Side-chain swaps in a nanobody against a bacterial cupredoxin-like protein

The starting design was a 122-residue nanobody, modelled with its three binding loops (the CDRs) and part of its framework against the strands and loops of a bacterial EfeO-type cupredoxin-like domain-containing protein.

Target sequence: MRPATLWGLFFAGLLTLPAYGVEETTVQLVARDGKFFPAELIVPQGRKIRIEIRNEGKDPVEFESMELRKEKVLAPDSKSVVVIVPQQPGSYKFFDDFHPKTGQGVLVVK

Starting design: QVQLVETGGGLVQPGGSLRLSCTASGFTPRKYLEYWVRQAPGKGLEWLSGIIKYDIVLSYARSVKGRFTISRDNAKNTLYLQMNSLQPDDTAVYFCVKLVRDDDKDVPFYYWGQGTQVTVSS

Predicted starting complex, target first:
């Protein structure tokens, strides 16, 4: 009488990955004297981007980017926030259309 | 050409209210910001609040927040400033301003009204 050897079945565990929340990176941007400081914002790919903007000037300013589809106007001596969904690596221009000669910058996603 | 005419100034007692109006003639085809500034005697200009894209209200100056309300009637092309709880420190010439960005210009430019006097006194 041959003993029936039960082959151990590996339970293929269903790998349930947790639902990933999108991590956020926060950067600071200051508008003053018709310029942005810094003129280059560097952020990692795969993250939501929170840009905290201060207008330290006496004039209205604008954060505008056609590539990011964002437009935000800030009163003198005010703060605002622009939230951007995760982007592919690249350079994304932004500008102040009320100070077009000097108010330029770039968001660099790496 | 854009022309701006302010009305609604005058003499009012402390705690009173006034509504300023600014009617524009002409138009700007692309982008502009409309706002109120004031100049008290012997002082510089103070930016109060503005509207962009007809309906988006910008933050108020801390000195007037909660007492002043900016609004617009798009059909009448008229900008308003409702001023409540007026105090002697609100005494100033009030100007409406349109900051314009046109595609055929290198830089933005400003249209100003003539100003309207507001005096808050007993």

All structures and binding outcomes here were computed, and none was measured. Residues are numbered sequentially along each chain, without an antibody scheme.

Binder K31 formed salt bridges with an acidic patch of the target, E62, E64, E71 and D97, joined by binder R30, K53 and R101. Binder L33, L99 and P108 gathered around target F98, binder I52 and L58 covered target V73, and framework W47 lay against target A75 and P76. Each mutant was built on the best design so far, called the reference, and compared with it.

Upon the swaps L33->F in CDR1 and L99->I and R101->A in CDR3, the complex was predicted to form far less readily. Both leucines had touched target F98, and the arginine had made a salt bridge and a backbone hydrogen bond with target D97. The mutant could not be placed reliably, and no single swap could be blamed.

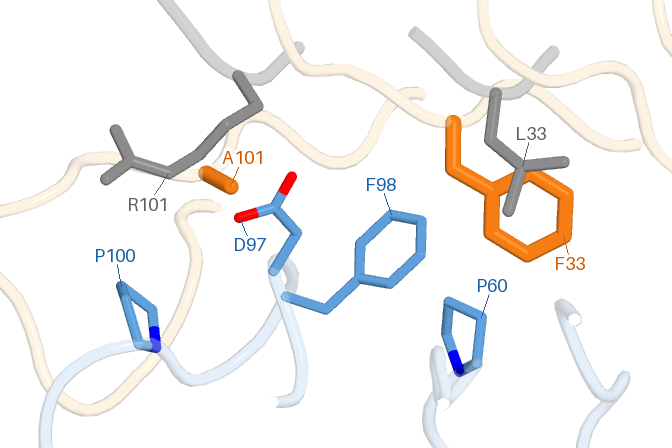
L33->F and R101->A near target P60, D97, F98 and P100, with old side chains gray, new ones orange and target residues blue. These views use one predicted model apiece and draw its polar contacts as dashes; the text follows the consensus of the predictions, so the two can differ.

With R30->S in CDR1, the target was expected to be held more weakly. The arginine's salt bridge to target D97 disappeared, serine found no lasting partner, and some CDR3 contacts shifted. A short, neutral side chain probably could not replace a long positive one beside this acid.

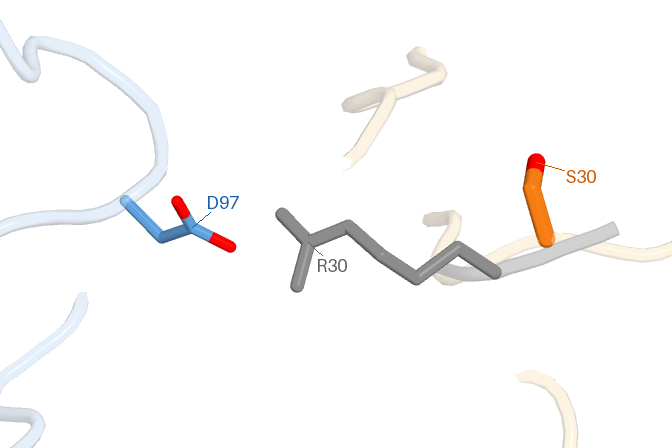
R30->S beside target D97.

After K53->H in CDR2, the modelled binder held on about as tightly as the reference. Histidine traded the salt bridge with target E71 for a hydrogen bond and close packing with the same residue, apparently an even exchange. The swap was not kept.

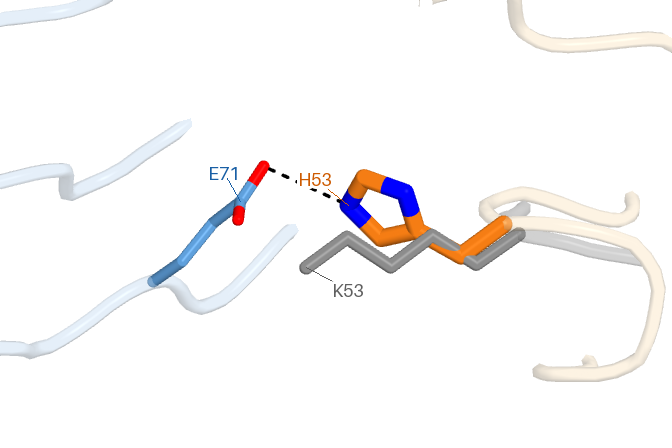
K53->H beside target E71.

Combining S59->F in CDR2 with R101->Q and P108->L in CDR3 lowered predicted affinity sharply. The serine had only grazed target A75 and S78, whereas the arginine had paired with target D97 and the proline had rested on target F98 and P100. No trustworthy pose emerged. Losing the positive charge may have mattered, but its share could not be separated.

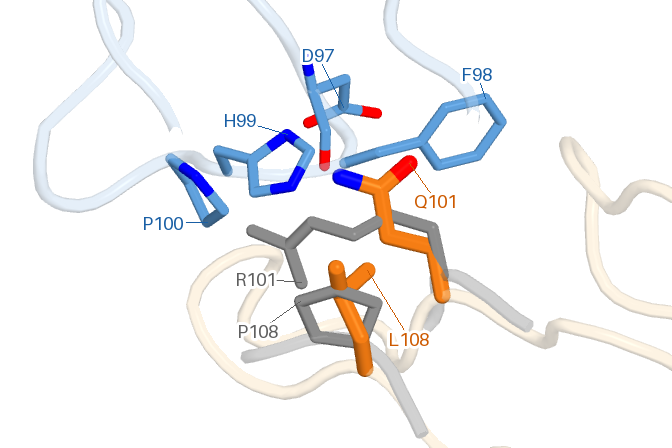
R101->Q and P108->L, laid onto the earlier pose, near target D97, F98, H99 and P100.

Taken alone, P108->E gave a mutant predicted to bind far less tightly. Its position on the target was uncertain, so new contacts could not be read. Glutamate plausibly suited neither the nonpolar rings of target F98 and P100, where proline had sat, nor the negative charge of nearby target D97.

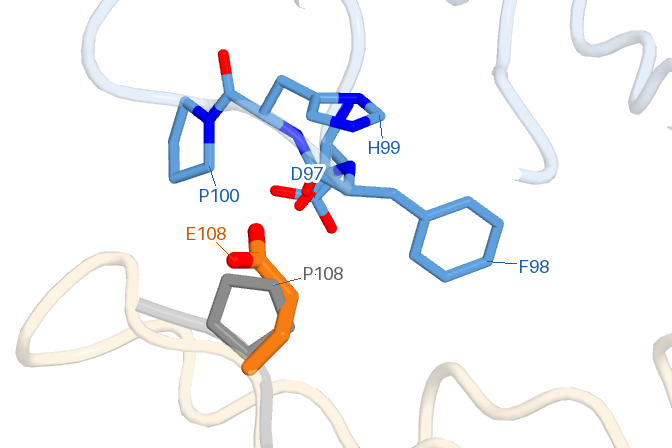
P108->E, laid onto the earlier pose, near target D97, F98, H99 and P100.

When introduced into CDR2, I52->T improved predicted binding, and this mutant became the reference. Threonine still touched target V73, as isoleucine had. Binder L33, Y35 and L58 gained contacts with target V73, P60 and A75 respectively, while binder V107 left target K101 and binder P108 left target F98 and P100. The smaller side chain may have let its neighbours settle closer.

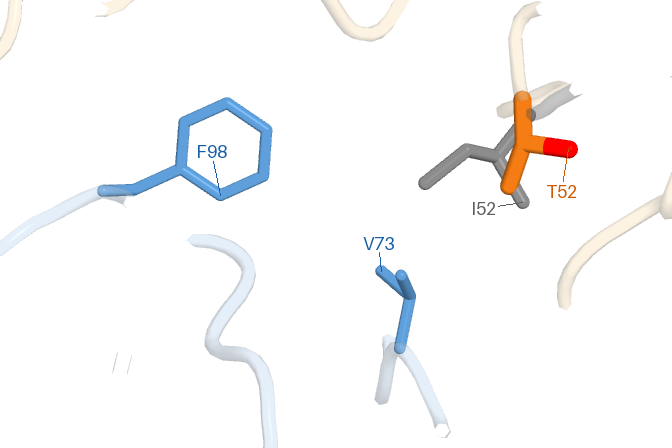
I52->T near target V73 and F98.

Upon Y110->R in CDR3, the complex was computed to form about as readily as before. A hydrogen bond to target D59 became a salt bridge, and other CDR3 contacts rearranged along the target loop from F98 to K101. The added charge pair brought no clear benefit, so tyrosine stayed.

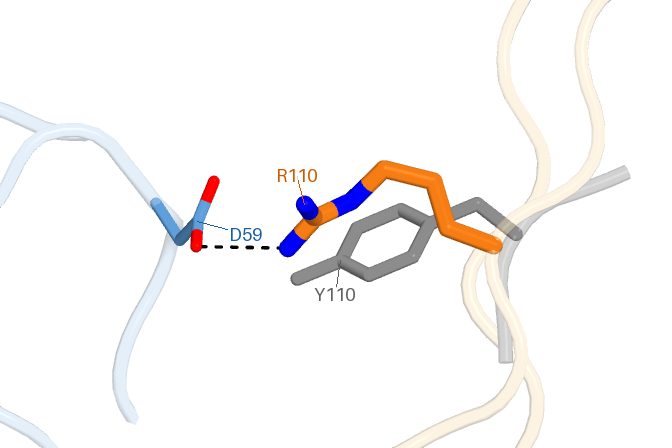
Y110->R beside target D59.

With D106->G in CDR3, the target was expected to be held about equally tightly. Aspartate had leaned on target P100 and K101, which glycine scarcely reached, suggesting that this contact contributed little. The reference was unchanged.

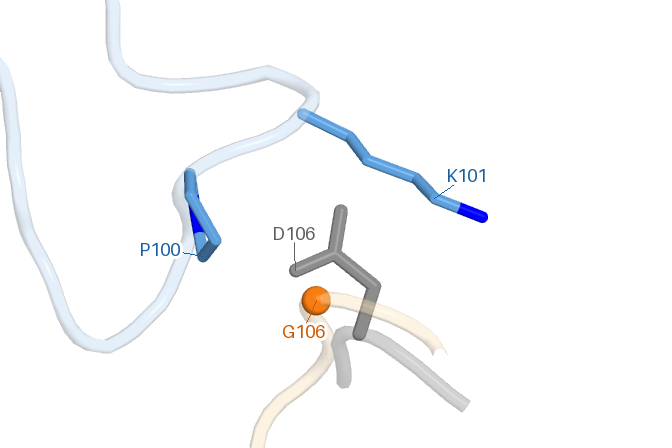
D106->G near target P100 and K101.

After P108->A, the modelled binder held on more tightly, making this the new reference. Proline had by now moved against target H99, whereas alanine sat on target F98. Binder R30 regained its salt bridge with target D97, although CDR3 gave up contacts with target D59, P60 and K101. A small nonpolar group seemed to suit the F98 ring, consistent with the poor showing of glutamate.

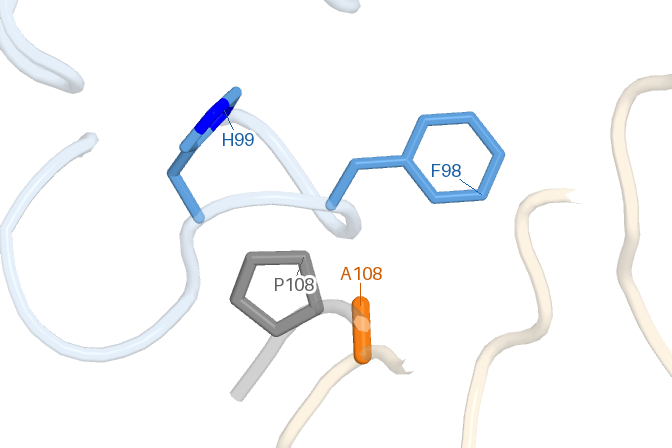
P108->A near target F98 and H99.

Combining Y54->M and S59->T in CDR2 with R101->K in CDR3 raised predicted affinity, and all three were carried forward. Binder position 54 had no persistent contact before or after, and position 59 still only brushed target A75 and S78. Lysine kept the salt bridge to target D97 and the packing against target D97 and P100, but lost the backbone hydrogen bond. These contacts did not explain the gain, and no one swap could be credited.

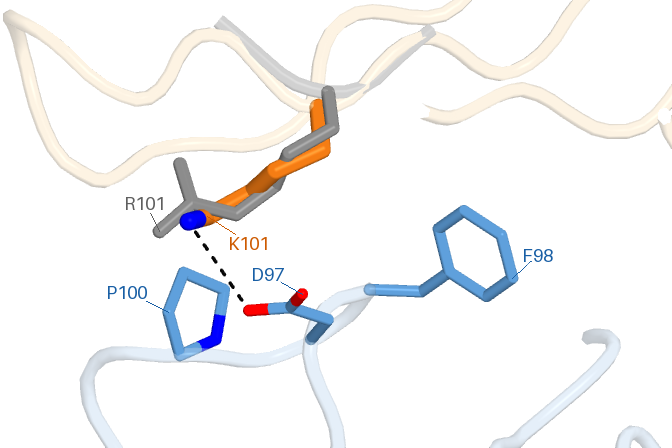
R101->K near target D97, F98 and P100.

On its own, K31->N in CDR1 gave a mutant predicted to bind far less tightly than the reference. Lysine had bridged target E62, E64, E71 and D97 while lying against target F98. Asparagine made no stable contact, and binder L58 and A108 lost their hold on target A75 and F98 respectively. The acidic patch probably needed both the reach and the charge of lysine.

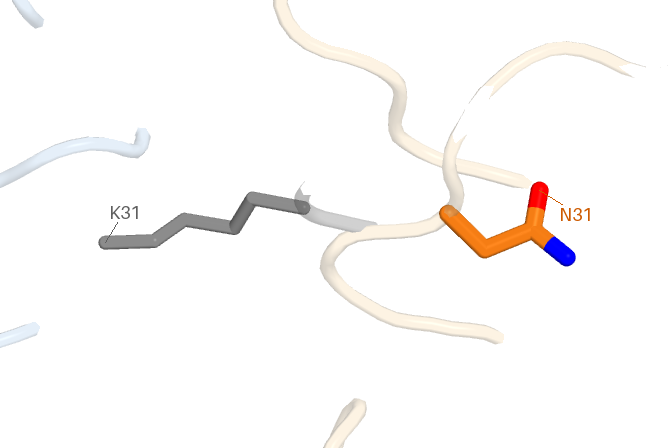
K31->N, with the old binder laid onto the new pose and no target residue close enough to draw.

When introduced into CDR3, L99->T greatly impaired predicted binding. Both side chains touched target F98, so the contacts alone did not account for the drop. The shorter, more polar threonine may have covered the ring less well.

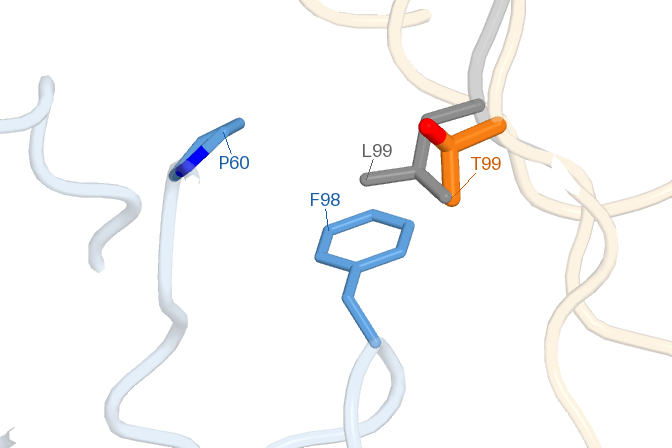
L99->T near target P60 and F98.

Upon R30->S, L99->I and A108->P together, the complex was predicted to form far less readily. Serine lost the arginine's by now faint contact with target D97. Isoleucine and proline both stayed on target F98, adding target P60 and P100 respectively, so more contacts did not mean a better design. Serine and proline had each fared worse in earlier single comparisons, but isoleucine was never tried alone.

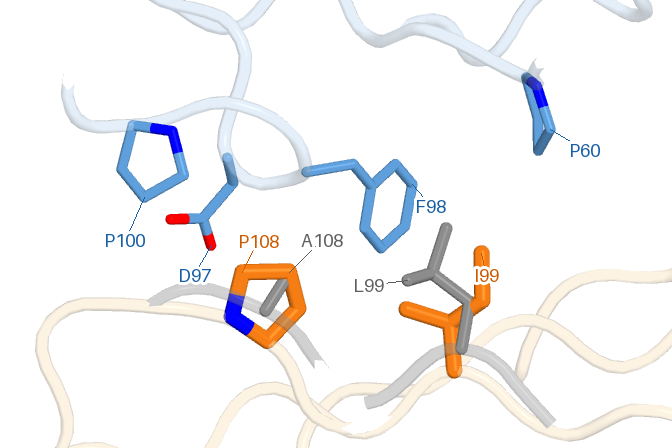
A108->P and L99->I near target P60, D97, F98 and P100.

With K31->A, K101->V and A108->I in the binder, the target was expected to be held far more weakly. No dependable pose was found. Removing both lysines that had paired with the acidic patch was a likely cause, though isoleucine might also have crowded target F98, where alanine had fitted.

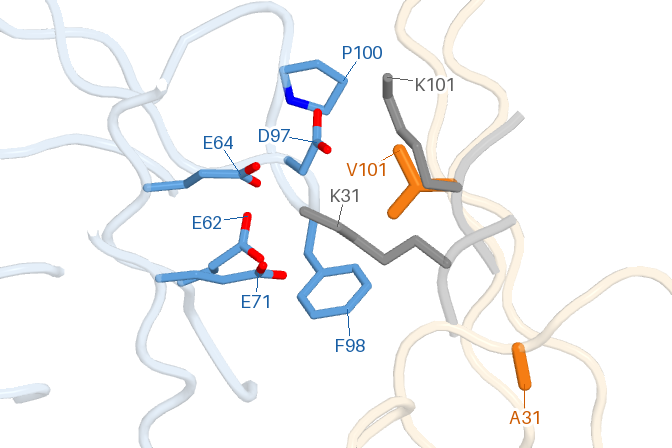
Binder K31->A and K101->V, laid onto the earlier pose, near target E62, E64, E71, D97, F98 and P100.

After Y35->L in CDR1, the modelled binder held on more loosely than the reference. Leucine still met target P60, but binder L58 lost contact with target A75. Aromatic rings often stack well against proline, which may have favored tyrosine.

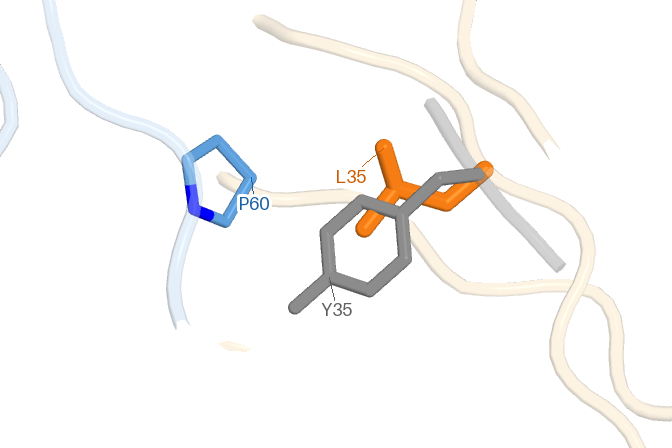
Y35->L beside target P60.

The effect of Y32->N in CDR1 was to lower predicted affinity. Both residues only skimmed target F98, so direct contacts offered no explanation. The tyrosine may have helped to support the loop carrying binder K31 and L33.

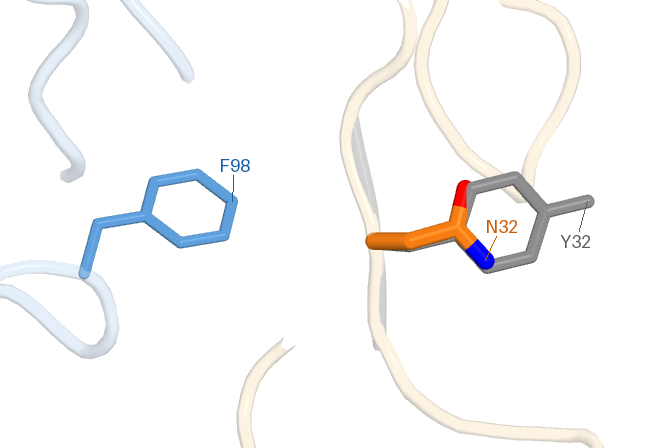
Y32->N near target F98.

The best design overall carried I52->T, Y54->M, S59->T, R101->K and P108->A. It was predicted to bind far better than the start, with a confidently modelled interface.

Final design: QVQLVETGGGLVQPGGSLRLSCTASGFTPRKYLEYWVRQAPGKGLEWLSGITKMDIVLTYARSVKGRFTISRDNAKNTLYLQMNSLQPDDTAVYFCVKLVKDDDKDVAFYYWGQGTQVTVSS

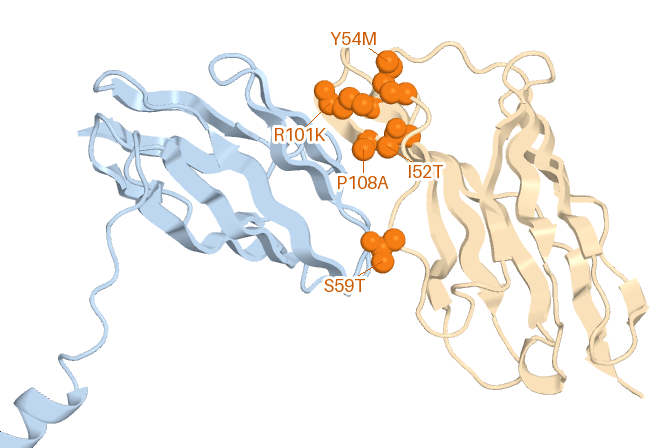
The final complex, with the target pale blue, the binder pale orange and side chains that differ from the start as orange spheres.

The predictions favored long, positive side chains facing the target's acids, above all binder K31 against target E62, E64, E71 and D97, with binder K101 and R30 near target D97. Around target F98 they favored nonpolar residues of modest size, binder L33, L99 and A108. Binder Y35 on target P60, the compact T52 and L58 on target V73, and W47 on target A75 and P76 completed the surface, although W47 and L58 were never varied. Binder positions 53, 106 and 110 tolerated the swaps tried. The predictions argued against removing the binder's charge at 30 or 31, placing an acid at 108 or a small polar residue at 99, and giving up the tyrosines at 32 and 35.